# Side-chain swaps in a minibinder for an HPr protein

The target was an HPr family phosphocarrier protein from Atopobiaceae.

Target sequence: MYSETVTVVNPAGLHARPAALLATKANEYGCAVRIKNVTKGGDAKDAKSMIAVMTAQVSLGNEVEVSAEGDAERRAVEALVAFIASGCGE

Starting minibinder: SNFFEELAEFARKMGLSDEQIKKAEKAAIREVEEEEERARRRGGDRAAWDREFDERFFRKMIKKLKRAAKRRQ

Folding the sequences together gives this model.
Amino acid sequence: MYSETVTVVNPAGLHARPAALLATKANEYGCAVRIKNVTKGGDAKDAKSMIAVMTAQVSLGNEVEVSAEGDAERRAVEALVAFIASGCGE
Amino acid sequence: SNFFEELAEFARKMGLSDEQIKKAEKAAIREVEEEEERARRRGGDRAAWDREFDERFFRKMIKKLKRAAKRRQ
Repeated sequence: MYSETVTVVNPAGLHARPAALLATKANEYGCAVRIKNVTKGGDAKDAKSMIAVMTAQVSLGNEVEVSAEGDAERRAVEALVAFIASGCGE
Repeated sequence: SNFFEELAEFARKMGLSDEQIKKAEKAAIREVEEEEERARRRGGDRAAWDREFDERFFRKMIKKLKRAAKRRQ
């Protein structure tokens, strides 16, 4: 398992559009990928499901922990952290 | 309102697999994006479309999840 944290920069947080783009990016990897709102707490969510991501209620400035377990776990986490840091394609 | 908690609850009640839900999500997003592009080409109010993205996505998701649940029978 590999994990990193990153701060969300989207003004409306991980609302539907950035959550959808994040889930699409996560689905490019075969390993298990999860995201946890470190700022608000709660359980890690399946990063490959837009709905699950949105239940984490991630707001602007929240820190999230991206974790992956399986083949290419480090590459998956590094790619997703970079994607989140850039605003999830917004 | 919290559309996304409603979607999560609805999907749980329908007994859909994560794969079925992810497939529906991808299709719904694609459809909303296509509608936004068409509206953009017609000179529509871009800001209104941005504000309503979540609601349009929610409506499409509900329809897709209902169809998927029917096919399980």

Every structure and binding outcome described here was predicted by computation, and none was measured.

## Round 1: F4W

F4, in the binder's first helix, rested against target M54. The swap was favored by the calculation, and this variant became the parent sequence. W4 kept M54 and also reached target A16, probably because the broader indole ring covered more nonpolar surface.

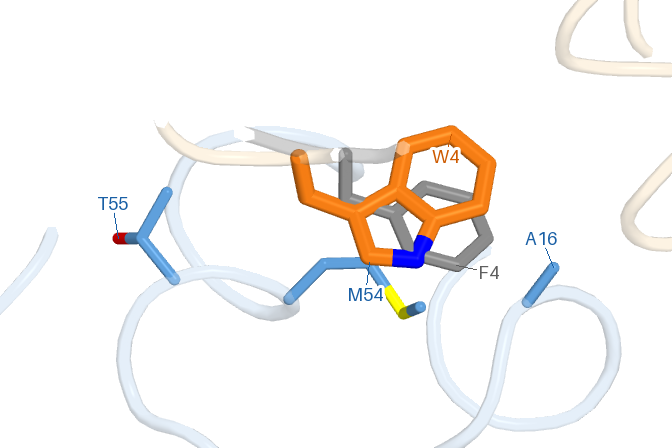
F4W beside target A16, M54 and T55, with the old side chain gray, the new one orange and target residues blue. Throughout, dashed lines are the polar contacts of just the one model drawn; only those that persist from model to model count as bonds in the text.

## Round 2: N2H+W4L+I29S+E33Y

Binder N2, in a loop, lay against target Q57, and W4 against A16 and M54. In helix 2, I29 met target A20 and M50, while E33 grazed L21. The calculation strongly disfavored the set, which yielded no reliable binding arrangement. Shrinking two hydrophobic contact residues may have been responsible, but neither swap was tested alone.

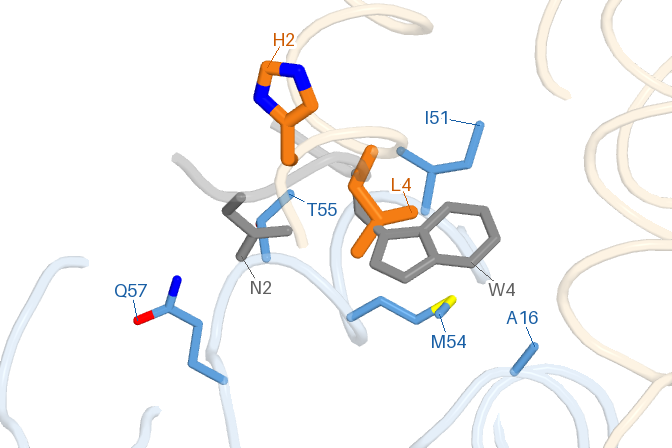
W4L and N2H near target A16, I51, M54, T55 and Q57.

## Round 3: I21E+E25V+E36L+F53R

Binder E25, in helix 2, hydrogen-bonded to target S49 and the backbone of M50 and I51. E36 formed a salt bridge with target R17, F53 in helix 3 covered A16, R17 and A20, and I21 brushed I51. This variant was heavily disfavored, and its placement on the target was uncertain. Valine and leucine could not replace the glutamates' polar bonds, and the new arginine may have repelled target R17.

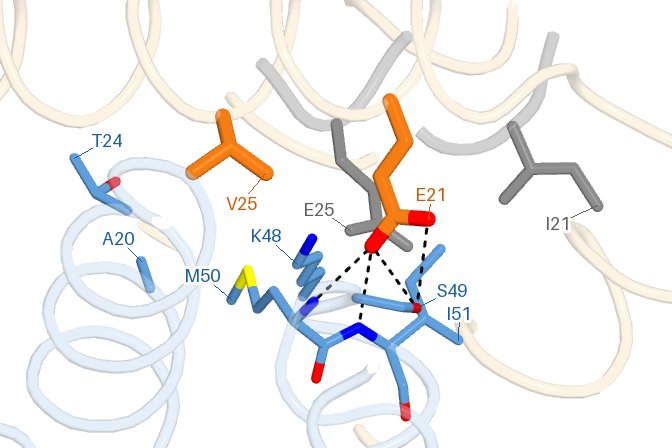
E25V and I21E near target K48, S49, M50 and I51.

## Round 4: A8Y

A8, in binder helix 1, made only faint contact with target I51. Tyrosine was disfavored, so the parent sequence kept alanine. Y8 did pack against I51, and the contacts left the setback unexplained.

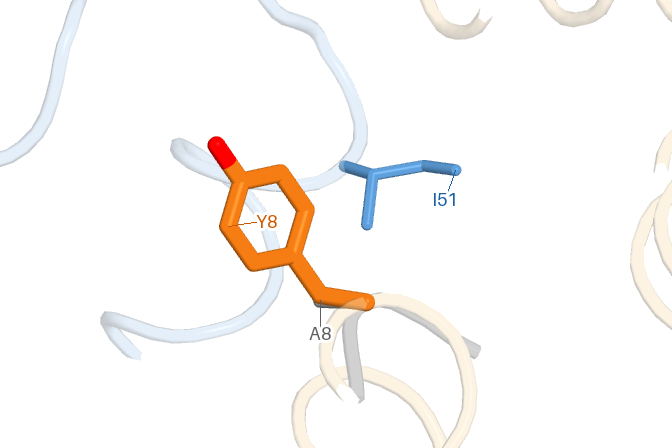
A8Y beside target I51.

## Round 5: K22F

K22, in binder helix 2, formed a salt bridge with target D46 and lay along K48 and S49. The calculation disfavored phenylalanine. F22 touched target N27 instead, plausibly because a ring with no polar group had nothing to offer the aspartate.

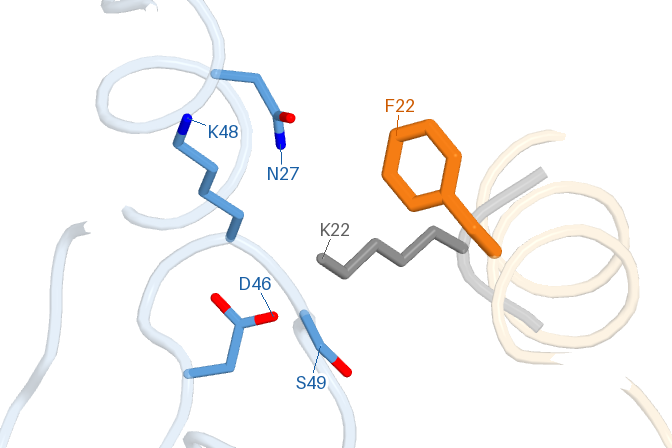
K22F among target N27, D46, K48 and S49.

## Round 6: K22R+E25F+E36V+F53L

Binder K22 and E36 paired with target D46 and R17, E25 bonded to the S49–I51 stretch, and F53 covered A16, R17 and A20. The combination was strongly disfavored, with no dependable model of the complex. Arginine preserved the charge at position 22, making the loss of both glutamates a likelier cause.

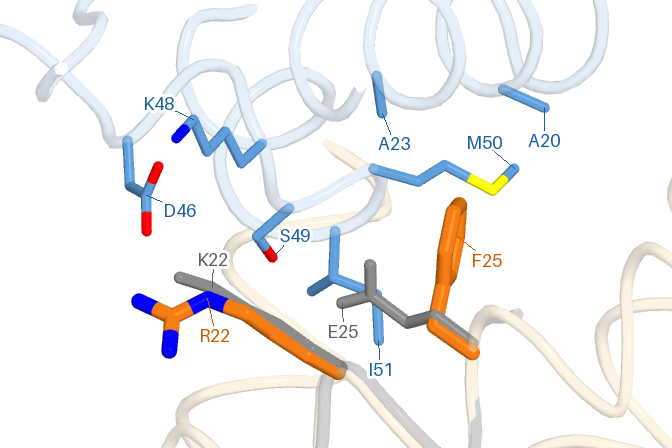
E25F and K22R, overlaid on the earlier design's pose, near target D46, K48, S49, M50 and I51.

## Round 7: I21Y+E25Y+E33W+D54M

Binder I21 and E33 skimmed target I51 and L21, respectively. E25 held the S49–I51 stretch, and D54, in helix 3, hydrogen-bonded to the backbone of target A16. These swaps were also disfavored by a wide margin, and no convincing pose emerged. A carboxylate can accept hydrogen bonds from exposed backbone NH groups, a role the bulky replacements at 25 and 54 probably could not fill.

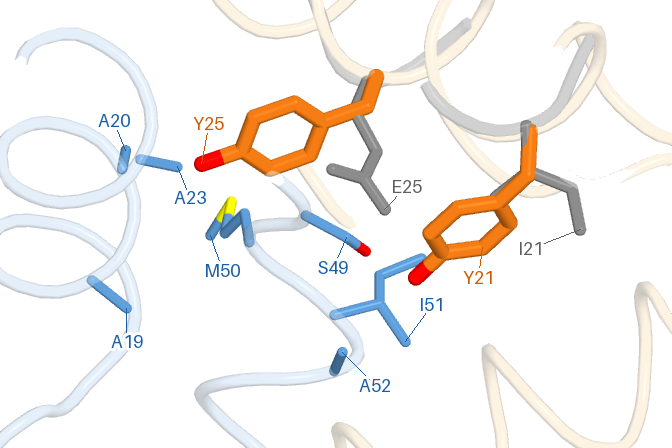
E25Y and I21Y, overlaid on the earlier design's pose, near target S49, M50, I51 and A52.

## Round 8: A8Y+K22Y+F53M+M61L

Binder A8 and M61, the latter in helix 3, both grazed target I51. K22 paired with target D46, and F53 covered A16, R17 and A20. The calculation favored the set, making it the parent sequence.

Y22 hydrogen-bonded to D46 and retained K48 and S49, suggesting that its hydroxyl supplied what phenylalanine had lacked. Y8 packed on target I51 and A52, L61 on M50 and I51, and M53 on R17, while binder F57 gained A16. No single swap could be credited, but A8Y had lost ground alone, so its value apparently depended on its companions.

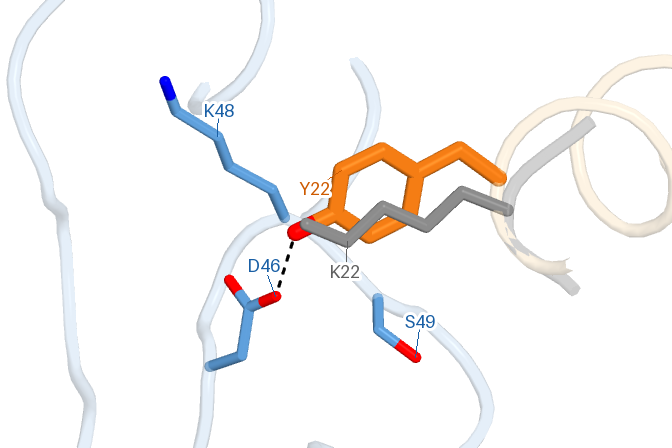
K22Y beside target D46, K48 and S49.

## Round 9: I29M

In this parent sequence, binder I29 rested on target A20. Methionine was disfavored and was not kept. M29 added target M50, but binder F57 lost A16, L61 lost M50, and binder R46 came near the like-charged target R17. The longer side chain may have unsettled the packing of helix 3.

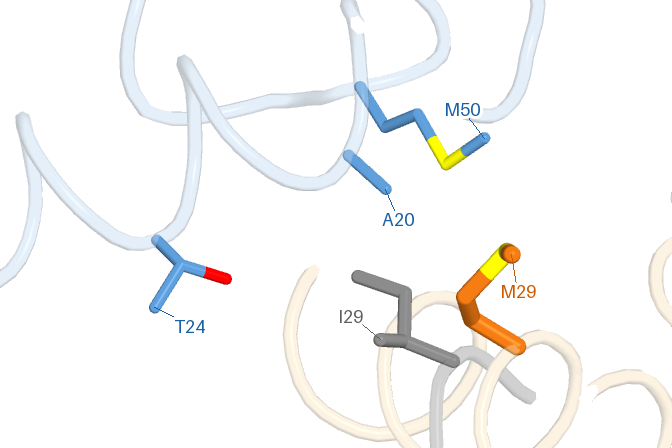
I29M near target A20, T24 and M50.

## Round 10: S1Y+M53D+D54Q+F57A

Binder S1, at the chain's tip, brushed target Q57. In helix 3, M53 lay against target R17, D54 bonded to the A16 backbone, and F57 covered A16, A20 and M50. The calculation sharply disfavored this variant and could not place it with confidence. Removing so much nonpolar surface along with the D54 carboxylate probably undermined helix 3's hold.

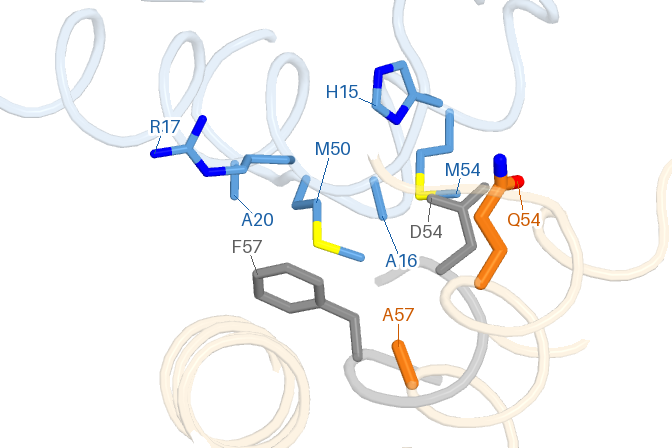
D54Q and F57A near target H15, A16, R17, A20 and M50.

## Round 11: Y8F

Binder Y8 packed against target I51 and A52. Removing its hydroxyl was strongly disfavored. F8 kept only I51, and binder L7, Y22 and L61 lost target I51, K48 and M50, respectively, although N2 gained packing on Q57 and W4 on T55. No hydrogen bond had been seen for Y8, so the hydroxyl's role was unclear, but the scattered changes suggested a shift in how the binder sat.

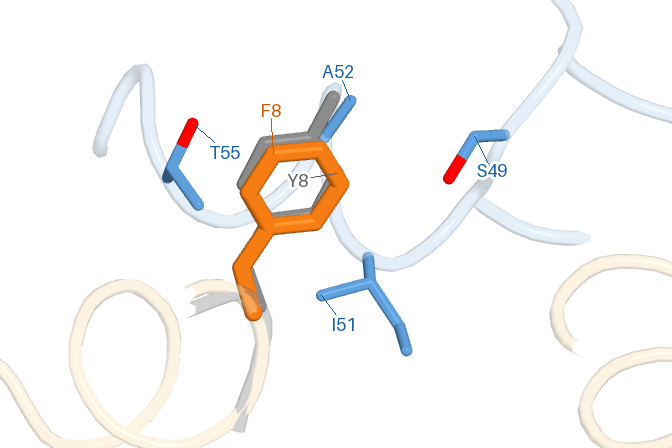
Y8F near target S49, I51, A52 and T55.

## Round 12: N2S+F57V

Binder N2 hydrogen-bonded to target Q57, while F57 spread over A16, A20 and M50. The pair was strongly favored by the calculation and passed into the parent sequence. S2 scarcely reached Q57, V57 packed on M50, and binder L61 lost M50. Diminished contacts did not explain the gain. Valine may have relieved crowding, though its effect was never separated from that of N2S.

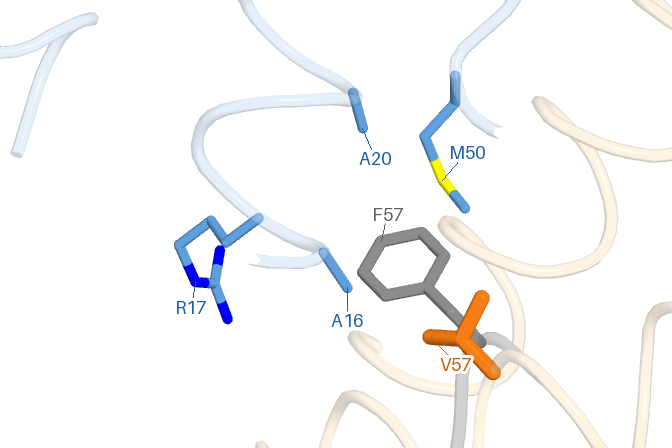
F57V near target A16, R17, A20 and M50.

## Round 13: I29M

Binder I29 now touched both A20 and M50 of the target. This time the calculation favored methionine, which was carried forward. M29 had the same partners, so the contacts alone gave no reason. Since round 9 only positions 2 and 57 had changed, and the smaller V57, which shared target M50 with residue 29, may have left room for a longer side chain.

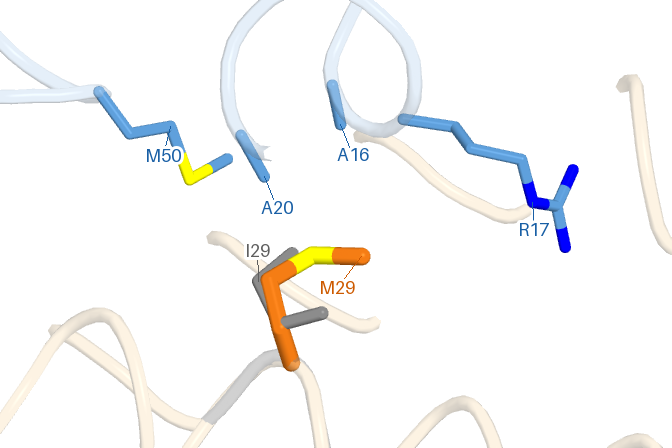
I29M near target A16, R17, A20 and M50.

## Round 14: D50H

D50, in binder helix 3, formed a salt bridge with target R17. The calculation was essentially indifferent to histidine, and the parent sequence stayed unchanged. H50 grazed target H15, while binder M29 gained contact with R17. The bridge appeared dispensable, perhaps because binder E36 also paired with that arginine.

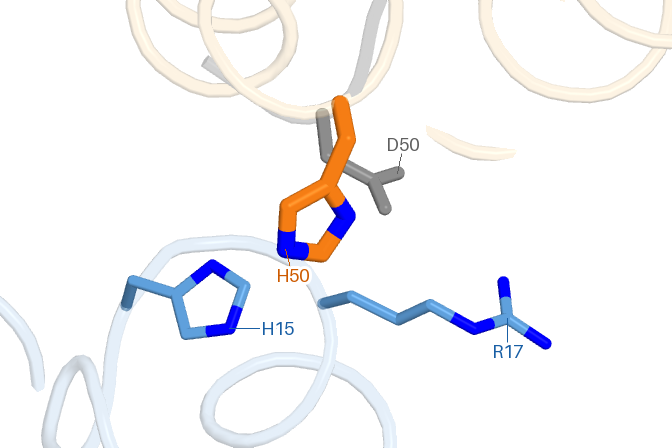
D50H beside target H15 and R17.

## Round 15: Y22D

Binder Y22 hydrogen-bonded to target D46 and lay along K48 and S49. Aspartate was disfavored. D22 only brushed target N27 and K48, and binder W4 lost I51. A short, negative side chain was probably a poor partner for D46 and could not reproduce the ring's packing.

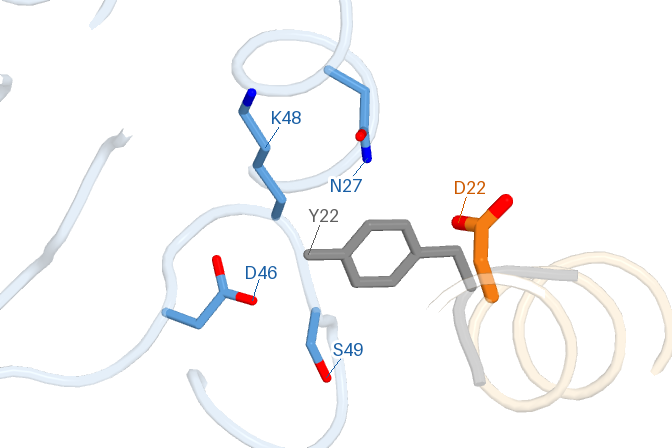
Y22D among target N27, D46, K48 and S49.

## Round 16: E25D+V57M

Binder E25 bonded to target S49 and the M50 and I51 backbone, while V57 touched A16 and M50. The calculation came down heavily against the pair. D25 held only M50, and M57 kept valine's partners. Binder Y22 left D46 and K48 for N27, and W4 lost I51, although M29 gained R17 and L61 gained M50. Aspartate, one methylene shorter, seemed unable to span the hydrogen-bonding site, but added bulk at 57 may also have contributed.

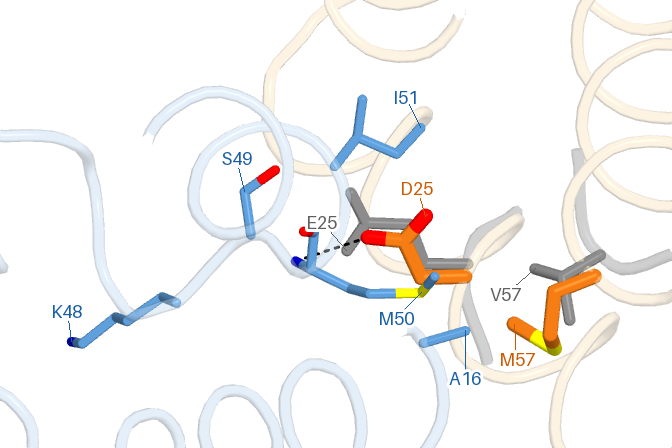
E25D and V57M near target A16, K48, S49, M50 and I51.

## Round 17: R51A

R51, in binder helix 3, had no lasting contact with the target. Alanine was neither favored nor disfavored, and the parent sequence kept arginine. A51 made no steady contact either, as expected for a position outside the interface.

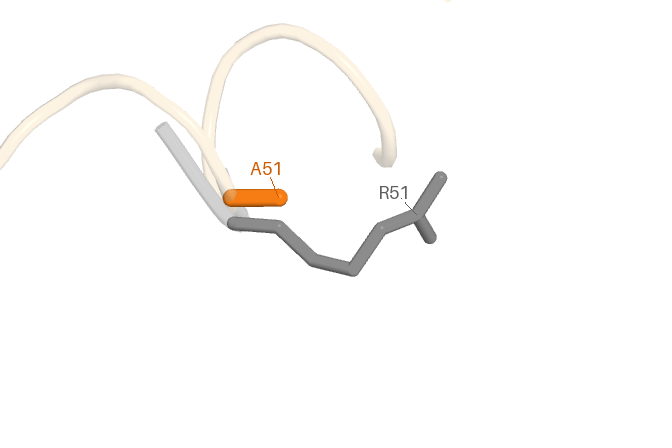
R51A, with no target residue close enough to be drawn.

## Round 18: Y22F+M29I+V57A+K64F

Binder Y22 bonded to target D46, M29 packed on A20 and M50, and V57 on A16 and M50. K64, in helix 3, had no steady target partner. The set was disfavored by the calculation and left behind.

F22 moved to target T24 and N27, echoing round 5, and A57 barely reached valine's partners. I29 kept A20 and M50, and F64 stayed clear of the target. Binder W4 traded I51 for T55, while D54 gained H15 and L61 gained M50. The lost hydroxyl at 22 and thinner packing at 57 were both plausible causes.

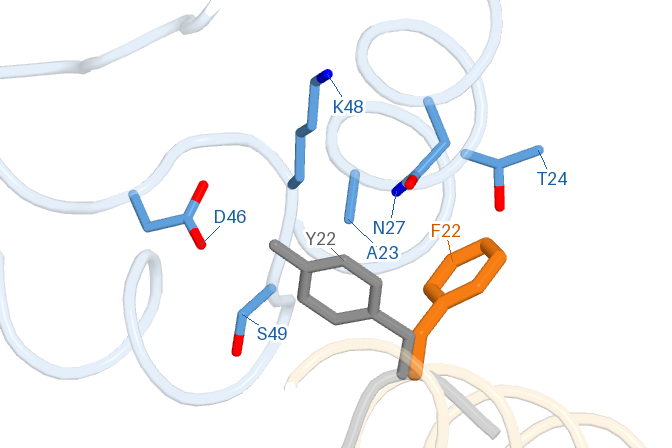
Y22F near target T24, N27, D46, K48 and S49.

## The final design

The best design was the parent sequence from round 13, carrying N2S+F4W+A8Y+K22Y+I29M+F53M+F57V+M61L. The calculation strongly favored it over the starting design and predicted its interface with confidence.

Final sequence: SSFWEELYEFARKMGLSDEQIYKAEKAAMREVEEEEERARRRGGDRAAWDREMDERVFRKLIKKLKRAAKRRQ

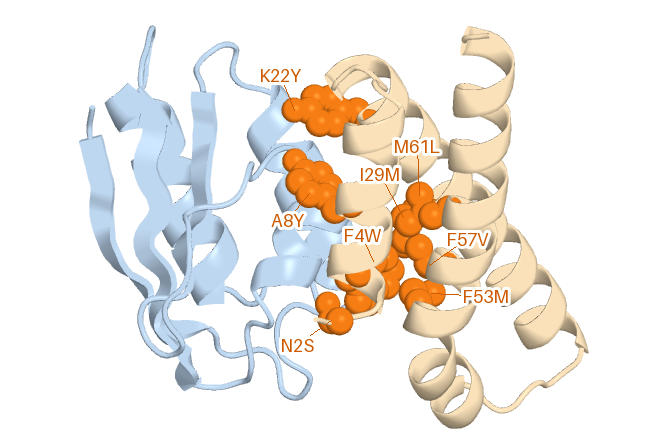
The whole final complex, with the target pale blue, the binder pale orange and side chains that differ from the start as orange spheres.

## What the predictions favored for this target

The predictions favored hydrophobic cover over target A16, A20, M50, I51, A52 and M54, supplied by binder W4, L7, Y8, M29, V57 and L61. Tryptophan outdid phenylalanine at 4. Other choices depended on their surroundings: tyrosine at 8 was favored only in combination but then proved far better than phenylalanine, and methionine at 29 was favored only after N2S+F57V. Valine occupied 57 in the best designs, and variants that changed it to alanine or methionine, alongside other swaps, fared worse.

The preferred polar anchors were glutamate at binder 25, for target S49 and the M50–I51 backbone, and tyrosine at 22, which could both bond to target D46 and pack along K48 and S49. Binder D54 bonded to the target A16 backbone, while E36 and M53 attended to target R17. Every variant that replaced E25, E36 or D54 was strongly disfavored, though always with other swaps present. Binder D50 and R51 each tolerated the replacement tried.

The results argued against phenylalanine or aspartate at 22, against shortening E25, and against trading the anchoring carboxylates for hydrophobic side chains. They also argued against adding bulk merely to gain contacts, since a snug fit among neighboring side chains appeared to matter more.